Nanobody design against a cyanobacterial DUF7683 protein

A tyrosine on a loop, followed directly by an aspartate and a cysteine, is the landmark of this site on the target, a DUF7683 domain-containing protein from Cyanobacteriota. Nearby strands and loops carry further aromatic and acidic residues. All structures and binding changes here are computed, not measured.

Target sequence: MITHQPLVQRVIRWYDKYGDDFIGEKVLEDVNLSHLQSLFKVESINPMYDCYLIECTEQKKYLENTFSLEIYTDLYDYFIECDAI

Starting nanobody: DVQLVESGGGLVNPGGSLRLSCAASGRTKRIKVMGWFRQAPGKEREFVVAIDRDGNTLDAVSLEGRFTISRDNAKNTVYLQINSLRPEDTAVYYCASVRRFVFDAEEFEEYIDYWGQGTLVTVSS

Numbering is sequential along each chain and follows no antibody scheme. Each variant is made from the incumbent, the best design so far, and compared with it.

1. Phe101Ala replaces a CDR3 ring that rests against the target's Pro6, Val8, Tyr49, Cys82 and Ala84, at a position whose backbone hydrogen-bonds to that of Tyr49. Predicted outcome: a gain of affinity, and the swap is kept. Alanine preserves the backbone bond and still touches Tyr49 and Cys82. In CDR1, Arg27 gains contacts with the target's Tyr15, Asp16 and Asp20, while Thr28 and Lys29 release Asp20. The smaller side chain may let the nanobody settle more comfortably.

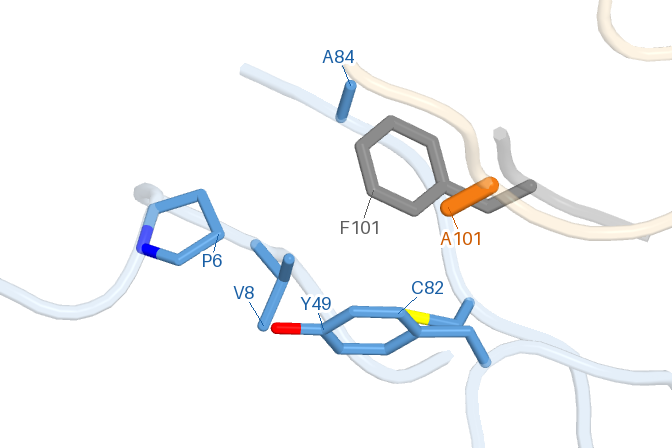
Phe101Ala, with the old side chain in gray, the new one in orange and the target's Pro6, Val8, Tyr49, Cys82 and Ala84 in blue. Throughout, dashed lines are the polar contacts of just the one model drawn; a bond that most other predictions lack is treated as absent in the text.

2. Asn56Arg puts a long, positive side chain at a CDR2 position with no stable target contact. The expectation is that it weakens binding, so Asn56 stays. The arginine only grazes the target's Ala84 and Ile85, while the nanobody's Arg27 loses its hold on Tyr15 and Asp16 and its packing against Asp77. That trade probably accounts for the loss.

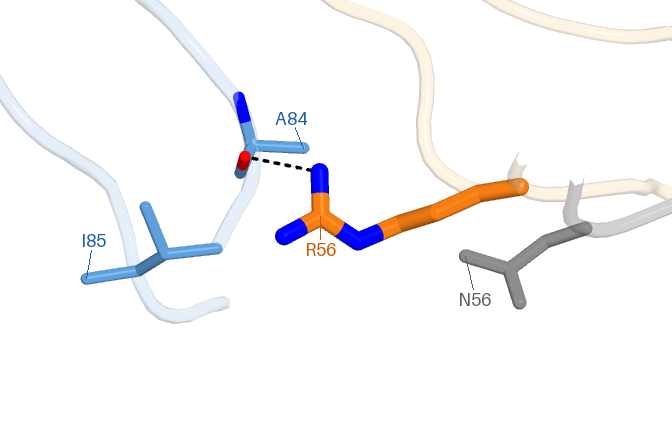
Asn56Arg with the target's Ala84 and Ile85.

3. Arg27Gly and Lys29Glu come together in CDR1. Arg27 lies against the target's Tyr15, forms salt bridges with Asp20 and Asp77, and hydrogen-bonds to the Asp16 backbone; Lys29 rests on Tyr15 and Phe22. The double mutation is predicted to compromise affinity severely and is dropped. No reliable bound arrangement emerges. Removing positive charge and adding a carboxylate beside an acidic patch is a plausible cause, though the swaps' shares cannot be separated.

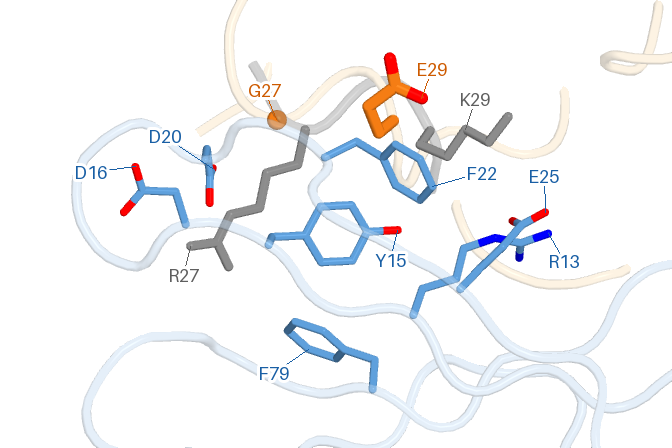
Arg27Gly and Lys29Glu with target residues including Tyr15, Asp16, Asp20 and Phe22.

4. Arg27Pro alters the same arginine alone, with its links to the target's Tyr15, Asp16, Asp20 and Asp77. Set against the incumbent, this variant is a far weaker predicted binder and is discarded. Proline makes no lasting contact, and the nanobody's Arg99 also stops packing against the target's Cys51. Proline lacks both the charge and the reach of arginine, and it may distort the loop too.

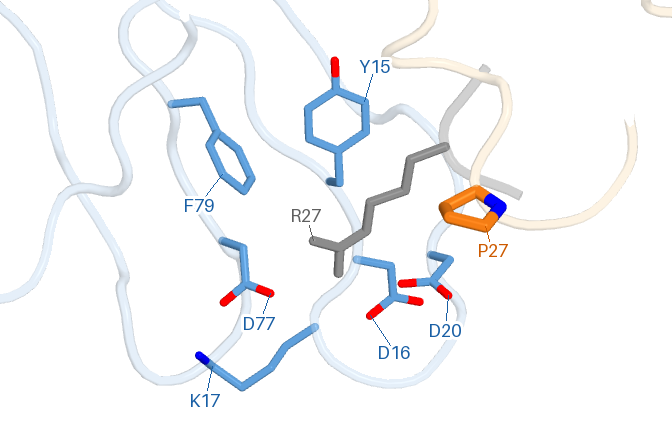
Arg27Pro with target residues including Tyr15, Asp16, Asp20 and Asp77.

5. Lys29Ser shortens the CDR1 side chain that lies on the target's Tyr15 and Phe22. Predicted outcome: a large loss of affinity, so Lys29 stays. Serine still touches Tyr15 and adds hydrogen bonds to Asp20, but the Phe22 contact goes, and the nanobody's Arg27 lets go of Tyr15 and Asp16. The new bonds apparently cannot make up for a long, positive side chain.

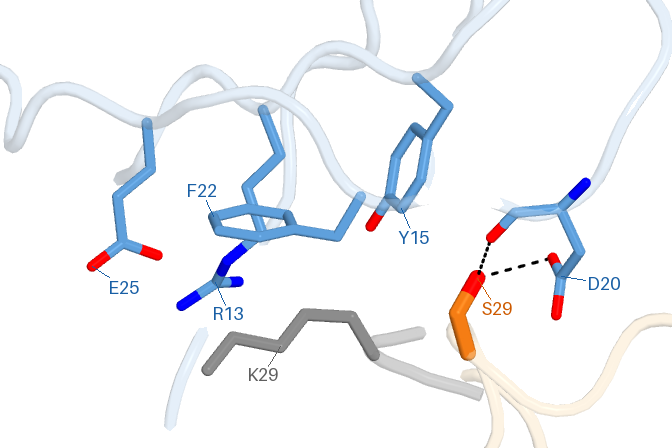
Lys29Ser with target residues including Tyr15, Asp20 and Phe22.

6. Ala101Gly removes the methyl group from the residue that touches the target's Tyr49 and Cys82 and pairs with the Tyr49 backbone. The swap is expected to weaken binding greatly and is not kept. The model finds no convincing way to seat this variant. Since alanine outperforms both phenylalanine and glycine, the position seems to need a little packing and backbone restraint without much bulk.

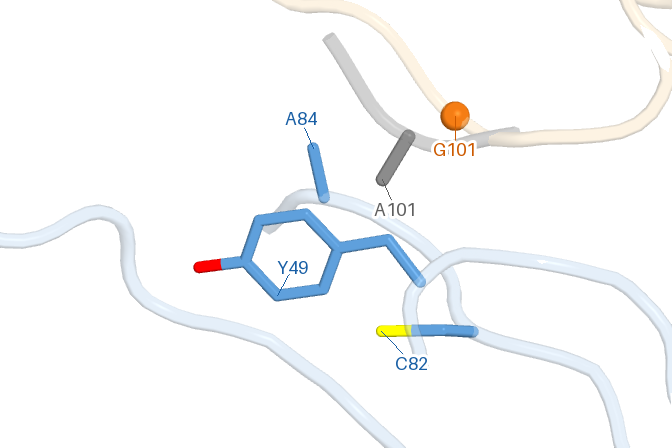
Ala101Gly with the target's Tyr49, Cys82 and Ala84.

7. Arg27Lys exchanges one positive side chain for another at the position engaging the target's Tyr15, Asp16, Asp20 and Asp77. The mutation sharply compromises predicted affinity, and Arg27 stays. Lysine merely brushes Asp20. The nanobody's Thr28 gains a backbone hydrogen bond to that aspartate, while Lys32 loses packing against the target's Asp83. Charge alone seems insufficient: arginine's flat guanidinium group can probably engage several partners in a way that an amine cannot.

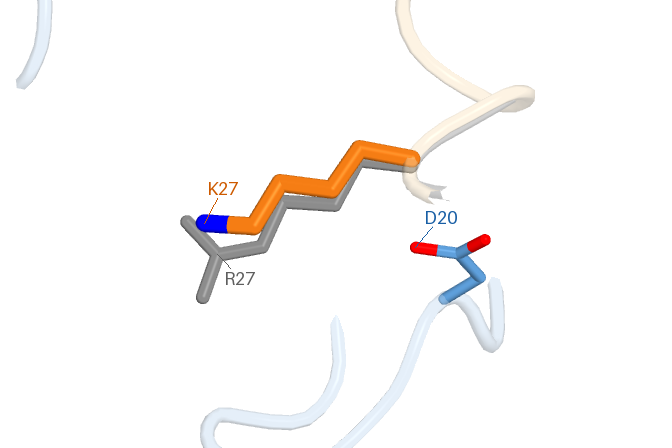
Arg27Lys with the target's Asp20, the old binder laid onto the new pose.

8. Asp54Asn neutralizes a CDR2 residue in marginal contact with the target's Ala84. Compared with the incumbent, the variant is a stronger predicted binder and takes its place. The asparagine has no consistent partner, so contacts do not explain the gain. Removing a negative charge near the target's Glu81 and Asp83 may relieve repulsion.

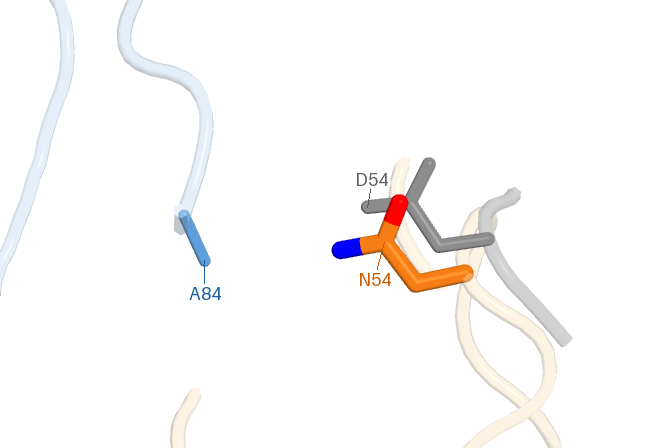
Asp54Asn with the target's Ala84.

9. Asn56Arg returns, now beside Asn54, and again the original asparagine has no steady partner. Predicted outcome: essentially no change in affinity, and the incumbent stands. The arginine finds no partner either. The contrast with variant 2 suggests that its effect depends on the surrounding sequence.

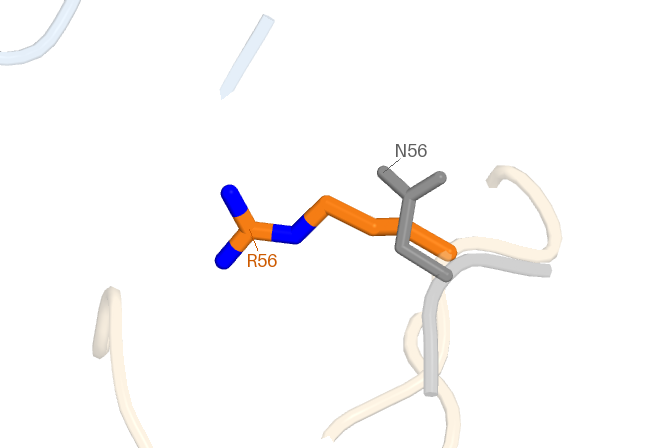
Asn56Arg, with no target residue close enough to be drawn.

10. Asn56Arg is paired with Arg99Gly. Asn56 has no regular contact, while Arg99 in CDR3 lies against the target's Asp50 and Cys51 and forms a salt bridge with Asp50. The pair is expected to strengthen binding, and both swaps carry forward. The nanobody shifts: Arg56 settles on the target's Ala84 and Ile85, and Gly99 just reaches Cys51. Lys29 gains a salt bridge with the target's Asp20 and hydrogen bonds to the Asp16 and Gly19 backbones, which Arg27 gives up along with Tyr15. As Asn56Arg alone is neutral, Arg99Gly probably enables the new fit, though it may need Arg56 to pay off.

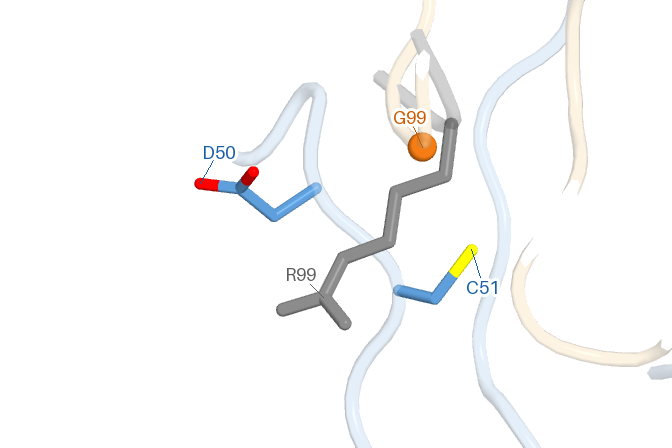
Arg99Gly with the target's Asp50 and Cys51.

11. Glu109Ala removes a CDR3 charge that has no persistent contact with the target. The mutation is predicted to leave affinity about the same and is not adopted. Alanine also stays clear of the target, which suggests that this position lies outside the working interface.

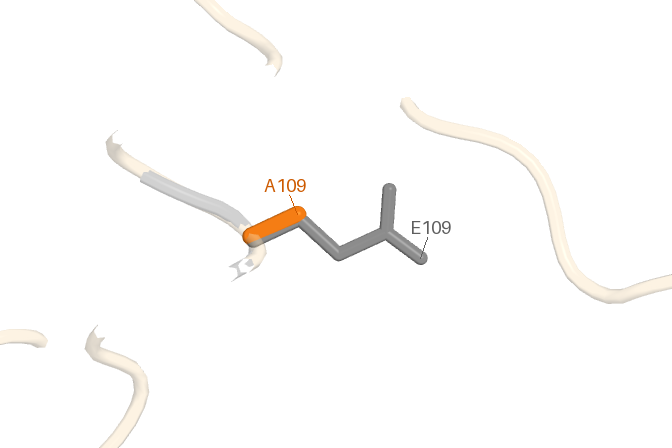
Glu109Ala, with no target residue near enough to show.

12. Lys32Arg comes with the reversion Arg56Asn. Lys32 in CDR1 forms salt bridges with the target's Glu81 and Asp83, hydrogen-bonds to the Cys82 backbone and touches Cys51, all close to the positive Arg13. Arg56 rests on Ala84 and Ile85. Against the incumbent, the variant is a much weaker predicted binder, and neither swap is kept. Arg32 retains Glu81 and Cys51 but loses Asp83 and Cys82, while Asn56 bonds to the Ala84 backbone. Lysine's compact tip may suit this spot better, but neither swap is isolated.

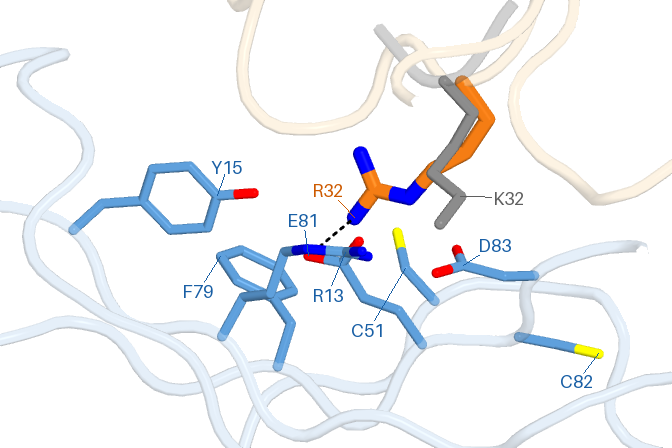
Lys32Arg with target residues including Arg13, Cys51, Glu81, Cys82 and Asp83.

13. Arg53Lys changes a CDR2 residue that lies against the target's Arg13, like charge against like. Predicted outcome: a gain of affinity, making this the new incumbent. Lysine remains beside Arg13 but adds a hydrogen bond to the target's Tyr15 and a salt bridge with Glu81. The nanobody's Arg30 also gains contacts with Cys51 and Phe79, although Lys29 loses Asp20 and Arg56 loses Ile85. The smaller amine probably reaches partners that offset the repulsion.

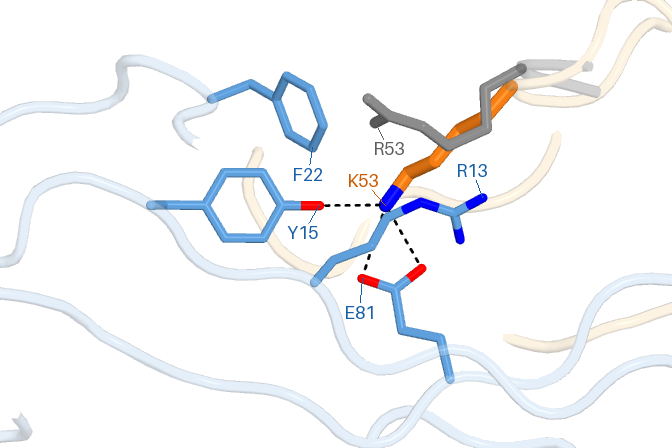
Arg53Lys with the target's Arg13, Tyr15, Phe22 and Glu81.

14. Arg100Ser shortens a CDR3 side chain that lies along the target's Tyr49 and Asp50. The expectation is that binding weakens greatly, so Arg100 stays. Serine touches only Asp50, and the nanobody moves. Its Lys29 loses the target's Asp16, Gly19 and Asp77, while Arg27 picks up Asp20 and Arg30 picks up Tyr15. Arginine's contact with the tyrosine may help hold the whole binder in register.

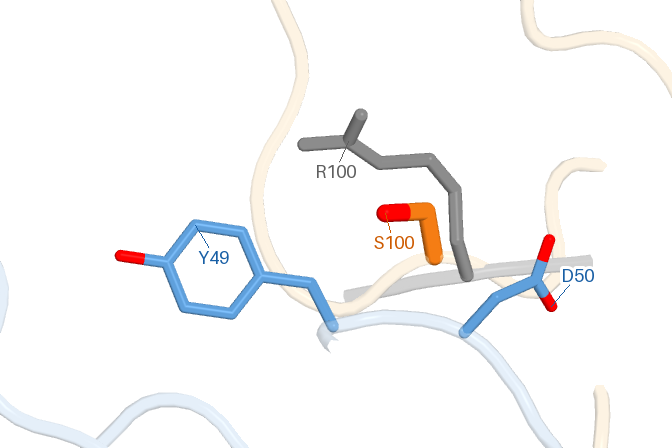
Arg100Ser with the target's Tyr49 and Asp50.

15. Lys29Trp replaces a lysine that now packs against the target's Tyr15 and Phe79, bonds to the Asp16 and Gly19 backbones, and forms a salt bridge with Asp77. The mutation is predicted to compromise affinity heavily and is dropped. Tryptophan rests on Tyr15 and Asp20 without those polar bonds. The nanobody's Arg27 gains a salt bridge with Asp20, but Arg30 and Lys32 lose contact with Cys51. As with serine, touching Tyr15 seems inadequate without lysine's charged tip.

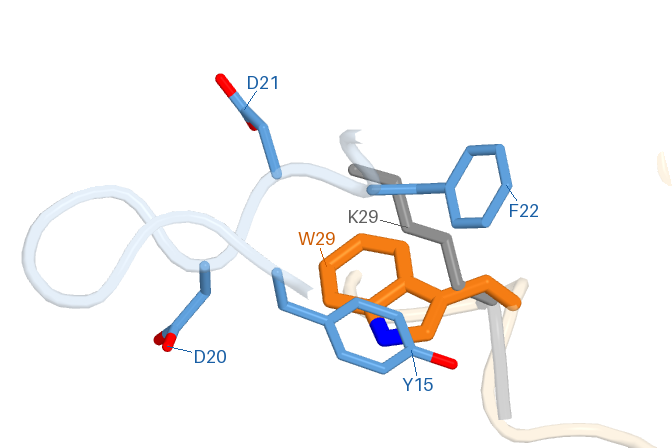
Lys29Trp with the target's Tyr15, Asp20, Asp21 and Phe22, the old binder laid onto the new pose.

16. Asn54Asp is combined with Arg100Leu. Asn54 by now hydrogen-bonds to the target's Asp83, and Arg100 lies on Tyr49 and Asp50. Set against the incumbent, the variant is a far weaker predicted binder and is discarded. No dependable pose is found. Asp54 would face another carboxylate, and leucine lacks arginine's length and charge, so either swap or both could be responsible.

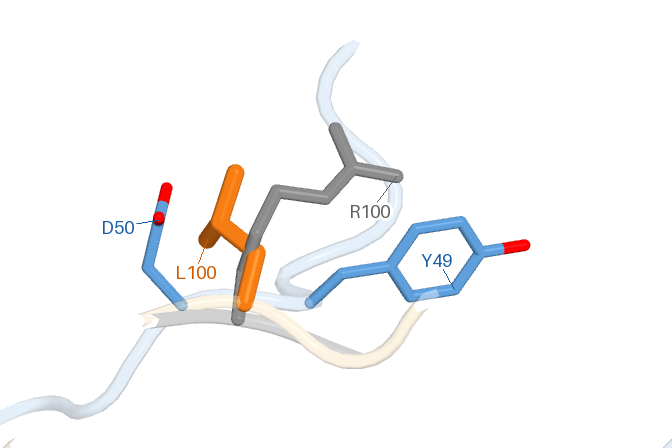
Arg100Leu with the target's Tyr49 and Asp50, the variant laid onto the earlier design's pose.

The best design overall is variant 13, which carries Arg53Lys, Asp54Asn, Asn56Arg, Arg99Gly and Phe101Ala. It is predicted to bind far better than the starting nanobody, and its interface is modelled with confidence.

Final nanobody: DVQLVESGGGLVNPGGSLRLSCAASGRTKRIKVMGWFRQAPGKEREFVVAIDKNGRTLDAVSLEGRFTISRDNAKNTVYLQINSLRPEDTAVYYCASVGRAVFDAEEFEEYIDYWGQGTLVTVSS

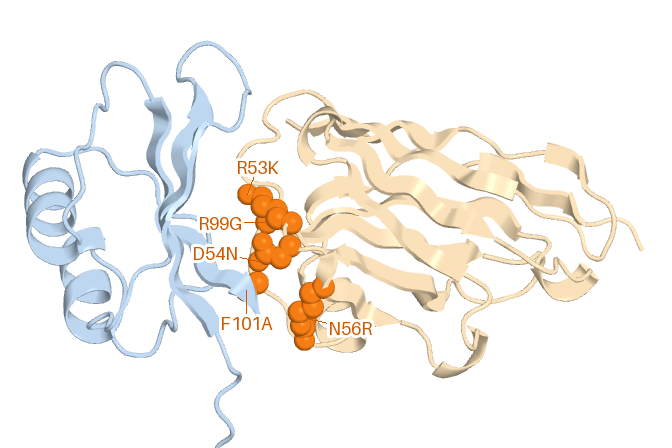
The final complex, with the target in pale blue, the binder in pale orange and side chains that differ from the start as orange spheres.

Around the target's Tyr49, the predictions favor a small but non-glycine residue at nanobody position 101, with alanine pairing backbone to backbone. Arg100 lies along Tyr49 and Asp50 on one side of it, and Phe103, never varied, covers Pro6, Val8, Tyr49 and Ala84 on the other. Glycine at 99 is favored together with Arg56, which rests on the target's Ala84.

Across the acidic face, the predictions favor positive side chains of particular shapes. Lys29 serves the target's Asp77 and the Asp16 and Gly19 backbones, Lys32 spans Glu81 and Asp83, and Lys53 reaches Tyr15 and Glu81. The unvaried Arg30 contacts Cys51 and Phe79, and a neutral Asn54 suits Asp83. Every replacement of Arg27 fares badly in the earlier pose, though it is not among the final contacts.

The predictions argue against adding negative charge near this face, replacing Lys29 with a short or aromatic residue, shortening Arg100, and treating lysine and arginine as interchangeable.